The target is a cell-wall binding lipoprotein from Pseudogracilibacillus auburnensis.

Target sequence: MRKKYIFRISLIFLLCMLSACSKGVGGKSKPEYEEINSAFIENVQAPLEELILTLDEIEIEFINESISEEEAIDKHSKEVNSFIKEKSEFIKNYPKLKTKEGENYFDMIVSGYDISFEALTIVDEYFDKNITNTLDDKHIEEIETTFEPMENELNEILEQLEDVHEQVFVDYDIDLERIYFLE

Starting minibinder: MKRNFFEYLYFKIKLLKKENIKFLKAVLKKFNGDEDEDEDEDEDKEIIEKYKKKDPRLYEVALEIAKRQ

A model of the two together, with the target as the first chain:
């Protein structure tokens, strides 16, 4: 009654044969999973975590009256915009990938970080209203409504990344580090 | 231990609202060890316990911010 195993075995053979048939690249171009994974963890994820600490520190400096409203708004906006610009340049200037699998993995990761950068932009856009105490319940509802579809999309991308990481482990015996857009 | 980026950002925004500033200051004093004024410790403790019960997610974000100092 369950033909699932037979269908799954046939699909695996097809994928393996397609890889062999498409190896017109001489079997030398191993997909760039490790390079991409390490590069984004080091150059995007870790700096994103540092950015969050920096933004929290700006808020604390404001609360402690160490900086003015205007200084806090300017510092917060500068940090967010500089980060997004720098990381967008890193992504744009990433070395050309030689495999379709590498390109797909790279695009999937970039799609997730693009959502994270948009969320940061939204936080920054509301920051002046926040510290000037002009953020009302309508603004909060707008943020909730905007974030919900973004979070849903990011969660879908994370599921796809986990599927890719599982397949990479099966195919290459490589245990890729999880890319989390929140830590 | 919560890995929801959007939830964290959302509650950061809420935490800076005027009604929550006294709570945030109380949490920051507790974790920074800034003992300029000890006479407010009872009020600070009461406010912190109030938020811990009534708005646990906002409480968690305040703790994360305070611990990162």
């Amino acid at each position: 009654m369950r033909k699932k195993y037979i269908f799954r075995i046939s699909l695996i053979f097809l994928l393996c044969m397609l890889s062999a048939c498409s190896k017109g690249v001489g079997g030398k171009s191993k997909p760039e999973y490790e390079e991409i994974n390490s590069a984004f963890i080091e150059n995007v994820q870790a700096p994103l975590e540092e950015l969050i600490l920096t933004l929290d520190e700006i808020e604390i400096e404001f609360i402690n009256e160490s900086i003015s409203e205007e200084e806090a708004i300017d510092k917060h906006s500068k940090e967010v915009n500089s980060f997004i610009k720098e990381k967008s340049e890193f992504i744009k200037n990433y070395p050309k990938l030689k495999t379709k699998e590498g390109e797909n993995y790279f695009d999937m990761i970039v799609s997730g970080y693009d959502i994270s950068f948009e969320a940061l932009t939204i936080v920054d856009e509301y920051f002046d209203k926040n510290i000037t105490n002009t953020l009302d319940d309508k603004h909060i509802e707008e943020i909730e409504t905007t974030f919900e579809p973004m979070e849903n999309e990011l969660n879908e991308i994370l599921e796809q990344l986990e599927d890719v990481h599982e397949q990479v482990f099966v195919d290459y015996d490589i245990d890729l580090e999880r890319i989390y857009f929140l830590e | 231990m919560k890995r929801n980026f959007f939830e964290y950002l959302y509650f950061k925004i809420k935490l800076l609202k005027k009604e929550n500033i006294k709570f945030l200051k109380a949490v920051l004093k507790k974790f920074n060890g800034d003992e300029d004024e000890d006479e407010d410790e009872d009020e600070d403790k009461e406010i912190i316990e109030k938020y811990k019960k009534k708005d646990p997610r906002l409480y968690e974000v305040a703790l994360e911010i305070a611990k990162r100092q």

However believable they look, the structures and binding outcomes that follow are all computed, not measured.

What happens with F5W and F6D, at the start of the binder's first helix? The candidate ranks far worse than its parent, the starting design. In the parent, Phe5 rests on the target's Ser116, Leu120 and Leu182, while Phe6 fills a largely hydrophobic patch around target Phe147, Met150 and Leu154. The altered binder cannot be placed reliably. Burying an aspartate there is probably costly, though the bulkier tryptophan may contribute.

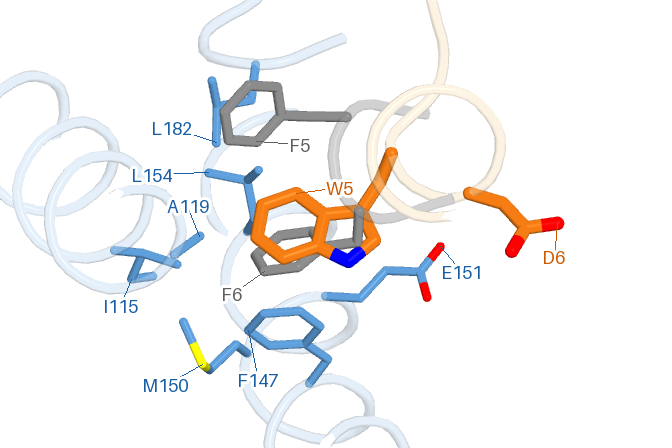
F5W and F6D near target Phe147, Met150 and Leu182, with old side chains in gray, new ones in orange and target residues in blue. In every panel, a dashed line is a polar contact in that particular model; the description keeps to bonds found in a majority of the models.

How about L16M in the first helix and K18R in the second? Predicted binding is essentially unchanged, so the parent stays. Methionine keeps leucine's contacts with target Glu59, Ile63 and Asn130, losing Phe127, and arginine meets target Asn133 as lysine does. Both changes preserve the side chain's character, which may be why they are tolerated.

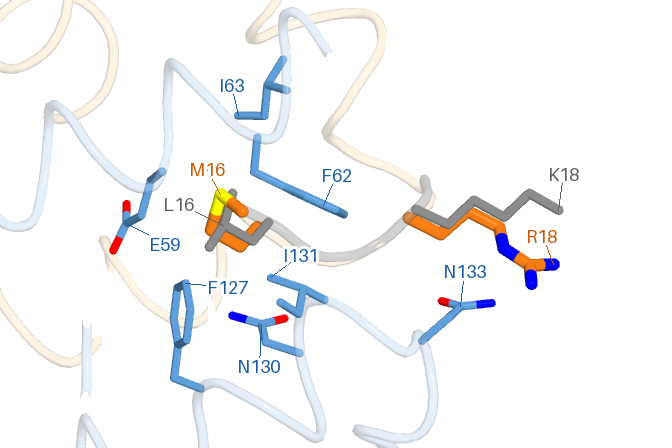
L16M and K18R beside target Glu59, Ile63, Phe127, Asn130 and Asn133.

What do two tyrosines in the first helix, F6Y and L9Y, do? They are disfavored by the calculation. The parent's Leu9 lies against target Ala119, Val123 and Phe147, next to the patch that holds Phe6. No dependable bound structure emerges for the candidate, but extra bulk and polar hydroxyls plausibly suit this greasy surface poorly.

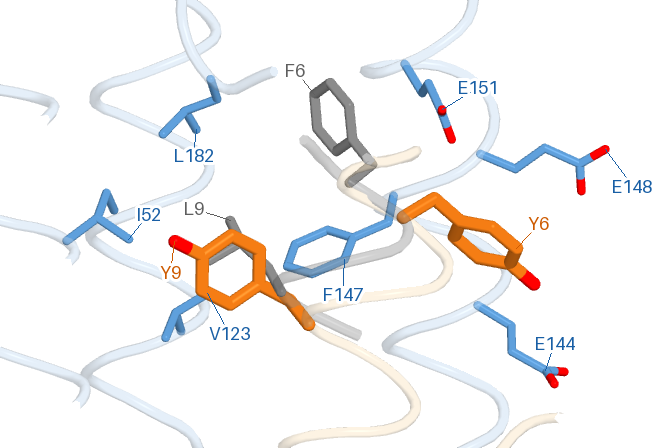
F6Y and L9Y with target Val123, Phe147 and Glu151.

And a single tyrosine in the second helix, L24Y? This ranks better and becomes the parent. Tyr24 leans on target Ile63 just as leucine does, while the binder's Ile65 loses touch with target Ile60. A broad ring might cover Ile63 more fully, but the contacts alone do not explain the gain.

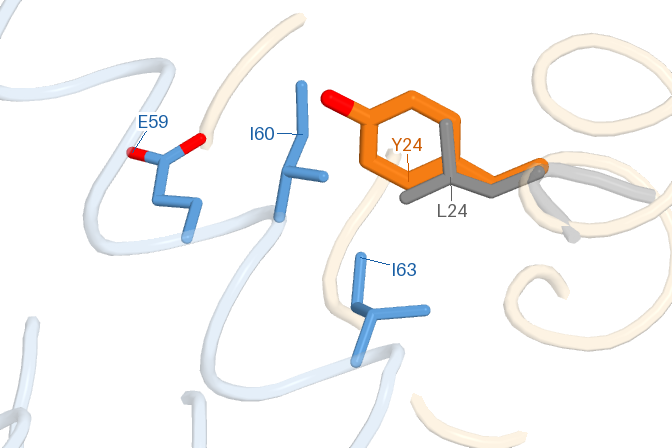
L24Y next to target Glu59, Ile60 and Ile63.

What if L16A shortens a side chain at the end of the first helix? Predicted binding is sharply reduced. Leucine spans target Glu59, Ile63, Phe127 and Asn130, whereas alanine reaches only Asn130, and the binder's Ile21 also comes away from target Ile63. Since methionine is tolerated, the position seems to need a nonpolar side chain long enough to bridge these residues.

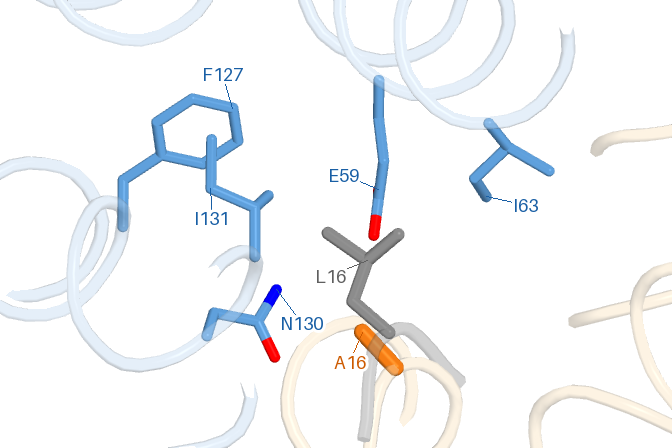
L16A among target Glu59, Ile63, Phe127 and Asn130.

Does it matter if leucine and isoleucine trade places, as in L9I and I48L? Yes, the candidate ranks worse. Ile9 keeps target Val123 and Phe147 but loses Ala119, and the binder's Phe5 and Ile21 also shed contacts. Position 48, in the third helix, has no lasting contact either way, so the likelier cause is isoleucine's branching close to the backbone at position 9.

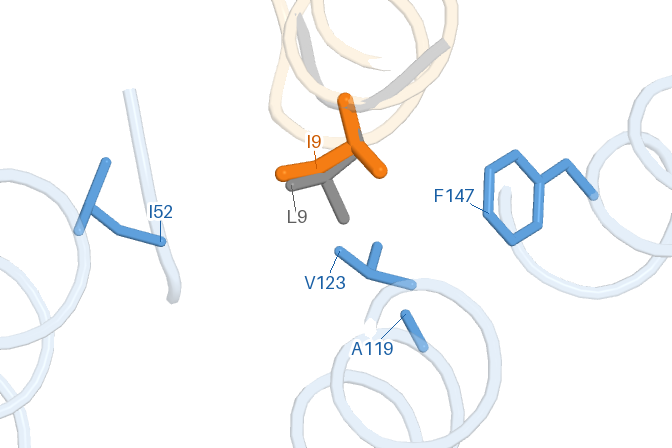
L9I facing target Ala119, Val123 and Phe147.

How does a similar exchange fare at I13L and L28I, in the first and second helices? It ranks about level with the parent and is not kept. Leu13 gives up a backbone hydrogen bond to target Asn130, holds Ile143 and adds Val123 and Tyr126. Ile28 touches target Ile63 as well as Ile60. Elsewhere, the binder's Tyr24 gains a hydrogen bond to target Glu59, but its Glu19 nears the like-charged target Asp137. Gains and losses may cancel.

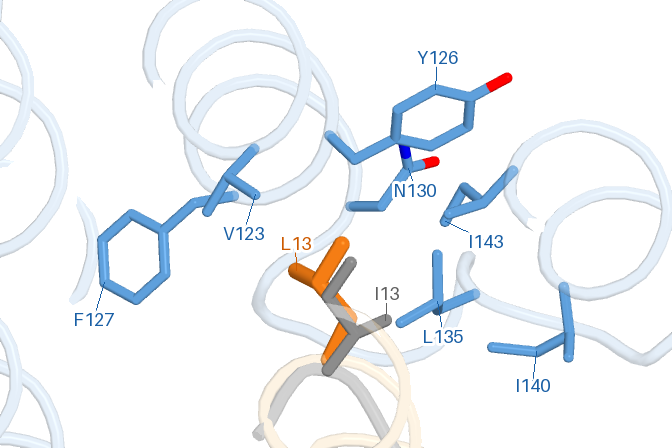
I13L near target Val123, Tyr126, Asn130 and Ile143.

What does F6Y do on its own? It reduces predicted binding. The ring retains most of its neighbors, including target Phe147, Met150 and Leu154, but loses Ile115. The only chemical addition is a hydroxyl, suggesting that this patch dislikes the polarity, the extra length, or both.

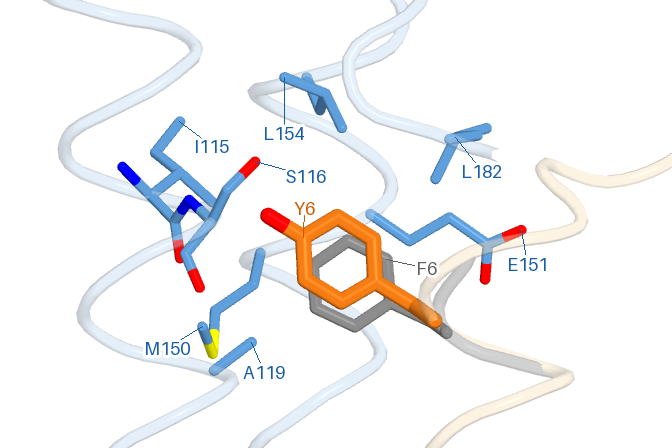
F6Y amid target Ile115, Ala119, Met150 and Leu154.

What comes of pairing F5E with I13F along the first helix? The calculation disfavors the pair. Glu5 abandons target Ser116, Ala119 and Leu120, touching just Leu182 and Glu183, and the binder's Leu9 slips off target Ala119 and Phe147. Phe13 does reach further, to target Tyr126, Leu135 and Ile140. Trading a hydrophobic ring for a charge at position 5 probably outweighs that, though neither change is tested alone.

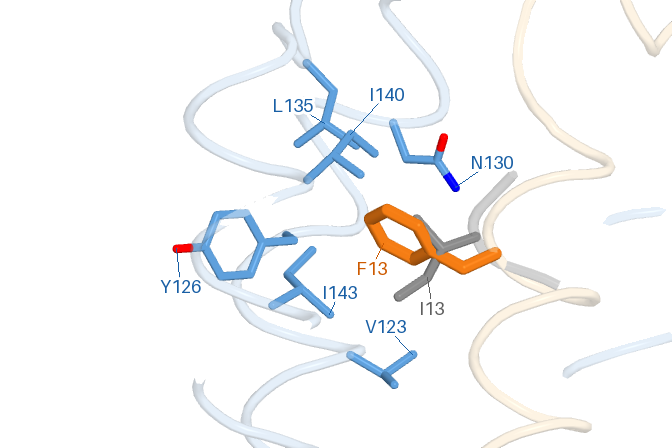
I13F with target Tyr126, Asn130, Leu135, Ile140 and Ile143.

Where do Y10R and K17I leave the design? It ranks far below the parent. There, Tyr10 in the first helix contacts target Ile140 and hydrogen bonds to Glu144, while Lys17, in the following loop, forms a salt bridge with target Asp137. The candidate's placement is too uncertain to interpret, so losing either the ring or the charge pair could be responsible.

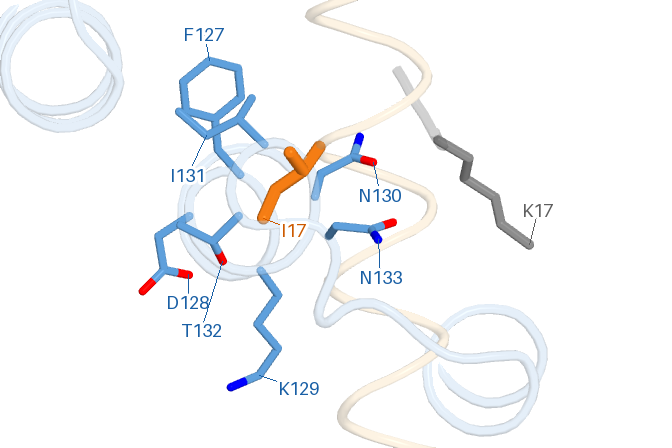
K17I, overlaid on the parent's pose, with target Phe127, Asn130 and Asn133.

What if K17I comes with K25M instead? Again, predicted binding is greatly reduced. The parent's Lys25, in the second helix, lies along target Ile63, but the candidate gives no trustworthy complex for comparison. K17I is common to both large drops, which points to the salt bridge with target Asp137 without proving its importance.

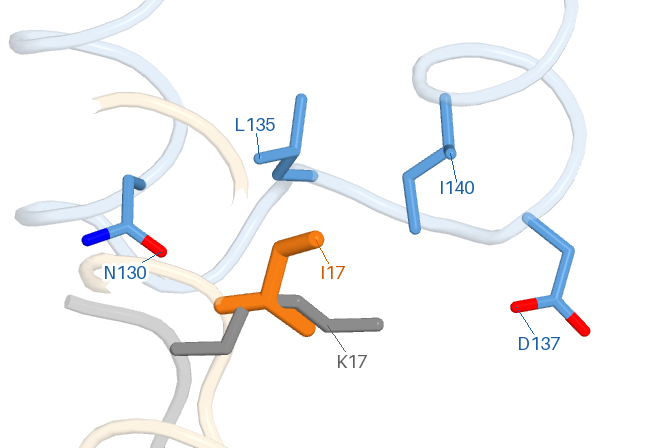
K17I near target Asn130, Leu135, Asp137 and Ile140.

How does I13F behave alongside L16G? The combination ranks worse. Glycine loses leucine's packing and instead makes a backbone hydrogen bond to target Asn133, while Phe13 spreads onto target Val123, Tyr126, Leu135 and Phe147. The binder's Phe5, Phe6 and Leu9 all lose contacts. The drop is smaller than with L16A, perhaps because the new ring and hydrogen bond partly compensate for the missing side chain.

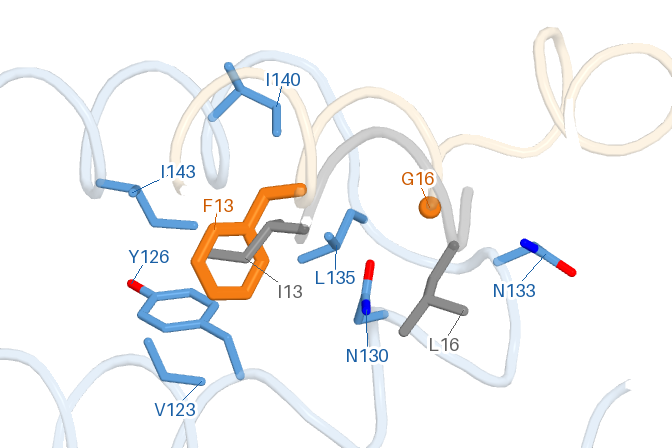
I13F and L16G beside target Val123, Tyr126, Asn130 and Asn133.

What about tryptophans in the first two helices, F6W and K25W? They are strongly disfavored by the calculation. The parent's Phe6 sits among target Ile115, Phe147 and Leu154 and its Lys25 on target Ile63, but where the new rings go is unresolved. Crowding at position 6 would agree with the tyrosine result, although K25W may share the blame.

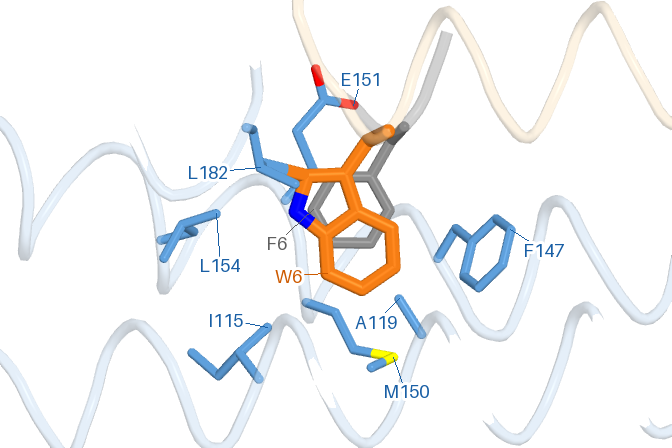
F6W with target Ile115, Phe147, Met150 and Leu154.

What follows from N4S, in the opening loop, together with Y10F? Predicted binding is improved, and both changes join L24Y in the parent. Ser4 preserves asparagine's hydrogen bond to target Glu151. Phe10 forfeits tyrosine's hydrogen bond to target Glu144, yet still touches Glu144 and Ile140 and adds Phe147. The binder's Lys18 also gains a backbone hydrogen bond to target Asn133. Aromatic packing may be worth more than the hydroxyl, but the credit cannot be divided between the changes.

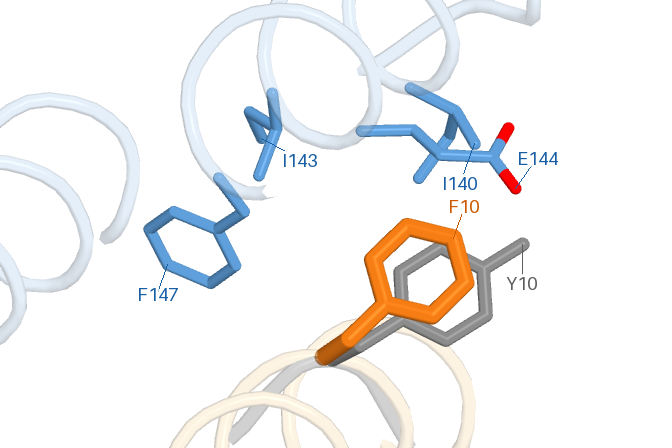
Y10F facing target Ile140, Ile143, Glu144 and Phe147.

How do adjacent aspartates in the first helix, E7D and Y8D, compare? They rank worse. Position 7 has no persistent contact before or after, but Asp8 loses tyrosine's packing against target Ile52 and its hydrogen bond to Asp56. The salt bridge from the binder's Lys12 to target Glu59 disappears too. A short, negative side chain seems a poor match for this acidic stretch.

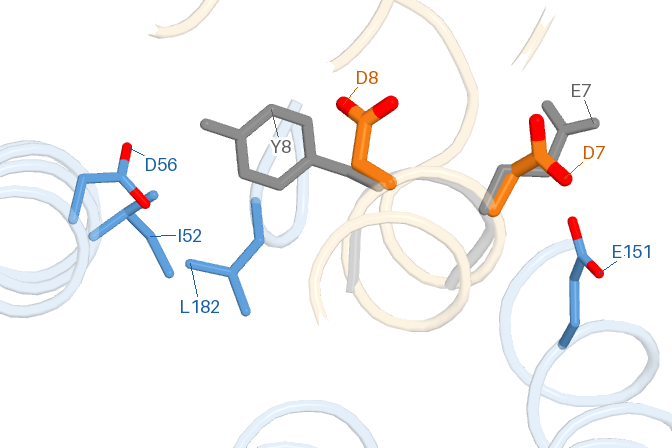
E7D and Y8D with target Ile52, Asp56, Glu151 and Leu182.

What is the effect of F5L with Q69Y, at the binder's C-terminus? Predicted binding is reduced. Leu5 holds target Ser116 and Leu182 but misses Leu120 and Phe181, and the binder's Leu9 loses target Phe147. Tyr69 keeps target Ile60 and adds Glu57. The smaller footprint at position 5 looks the likelier cause.

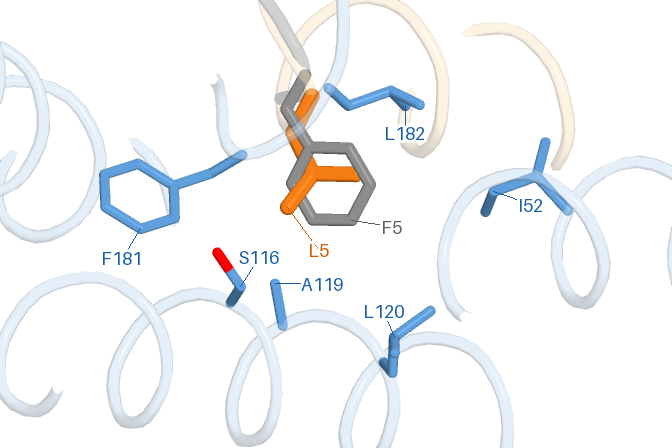
F5L among target Ser116, Leu120, Phe181 and Leu182.

And R3F in the opening loop, combined with F6I? The calculation favors this candidate, and both changes are kept. Position 3 only grazes target Leu182 and Glu183 with either side chain. Ile6 retains target Phe147, Glu151 and Leu154 while releasing Ile115, Ala119 and Met150. The binder's Phe5 now reaches target Leu48, and its Leu9 exchanges target Phe147 for Leu120. A smaller nonpolar residue at position 6 may let the helix settle differently, but the contacts do not establish which change helps.

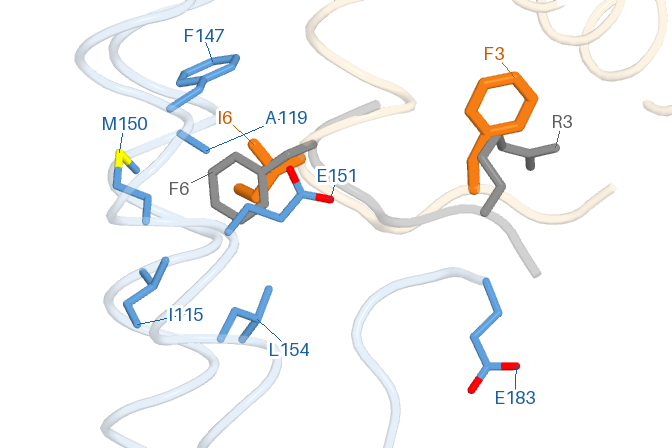
R3F and F6I with target Phe147, Glu151, Leu154 and Glu183.

That candidate is the best overall. Carrying R3F, N4S, F6I, Y10F and L24Y, it ranks far better than the start, and its interface is predicted with confidence.

Final sequence: MKFSFIEYLFFKIKLLKKENIKFYKAVLKKFNGDEDEDEDEDEDKEIIEKYKKKDPRLYEVALEIAKRQ

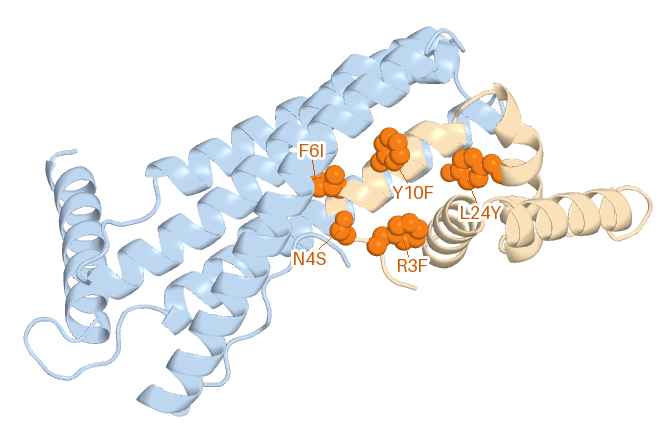
The final complex, with the target in pale blue, the binder in pale orange and side chains that differ from the start as orange spheres.

For this target, the predictions favor a first helix with a carefully sized hydrophobic face. The binder's Phe5 covers target Leu120, Phe181 and Leu182, and Leu9 fits against target Ala119 and Val123. Position 6 suits a nonpolar residue no larger than phenylalanine, position 10 an aromatic ring, position 13 isoleucine or leucine, and position 16 leucine or methionine. In the second helix, tyrosine is preferred to leucine at position 24, against target Ile63.

Around that core, the favored designs offer partners to the target's acidic residues: binder Ser4 to Glu151, Tyr8 to Asp56, Lys12 to Asp56 and Glu59, and Lys17 to Asp137. The clearest changes to avoid are tyrosine at position 6 and alanine at position 16. Paired changes also argue, less directly, against acidic residues at positions 5, 6 and 8, tryptophan at position 6, and replacing Phe5, Leu9 or Lys17.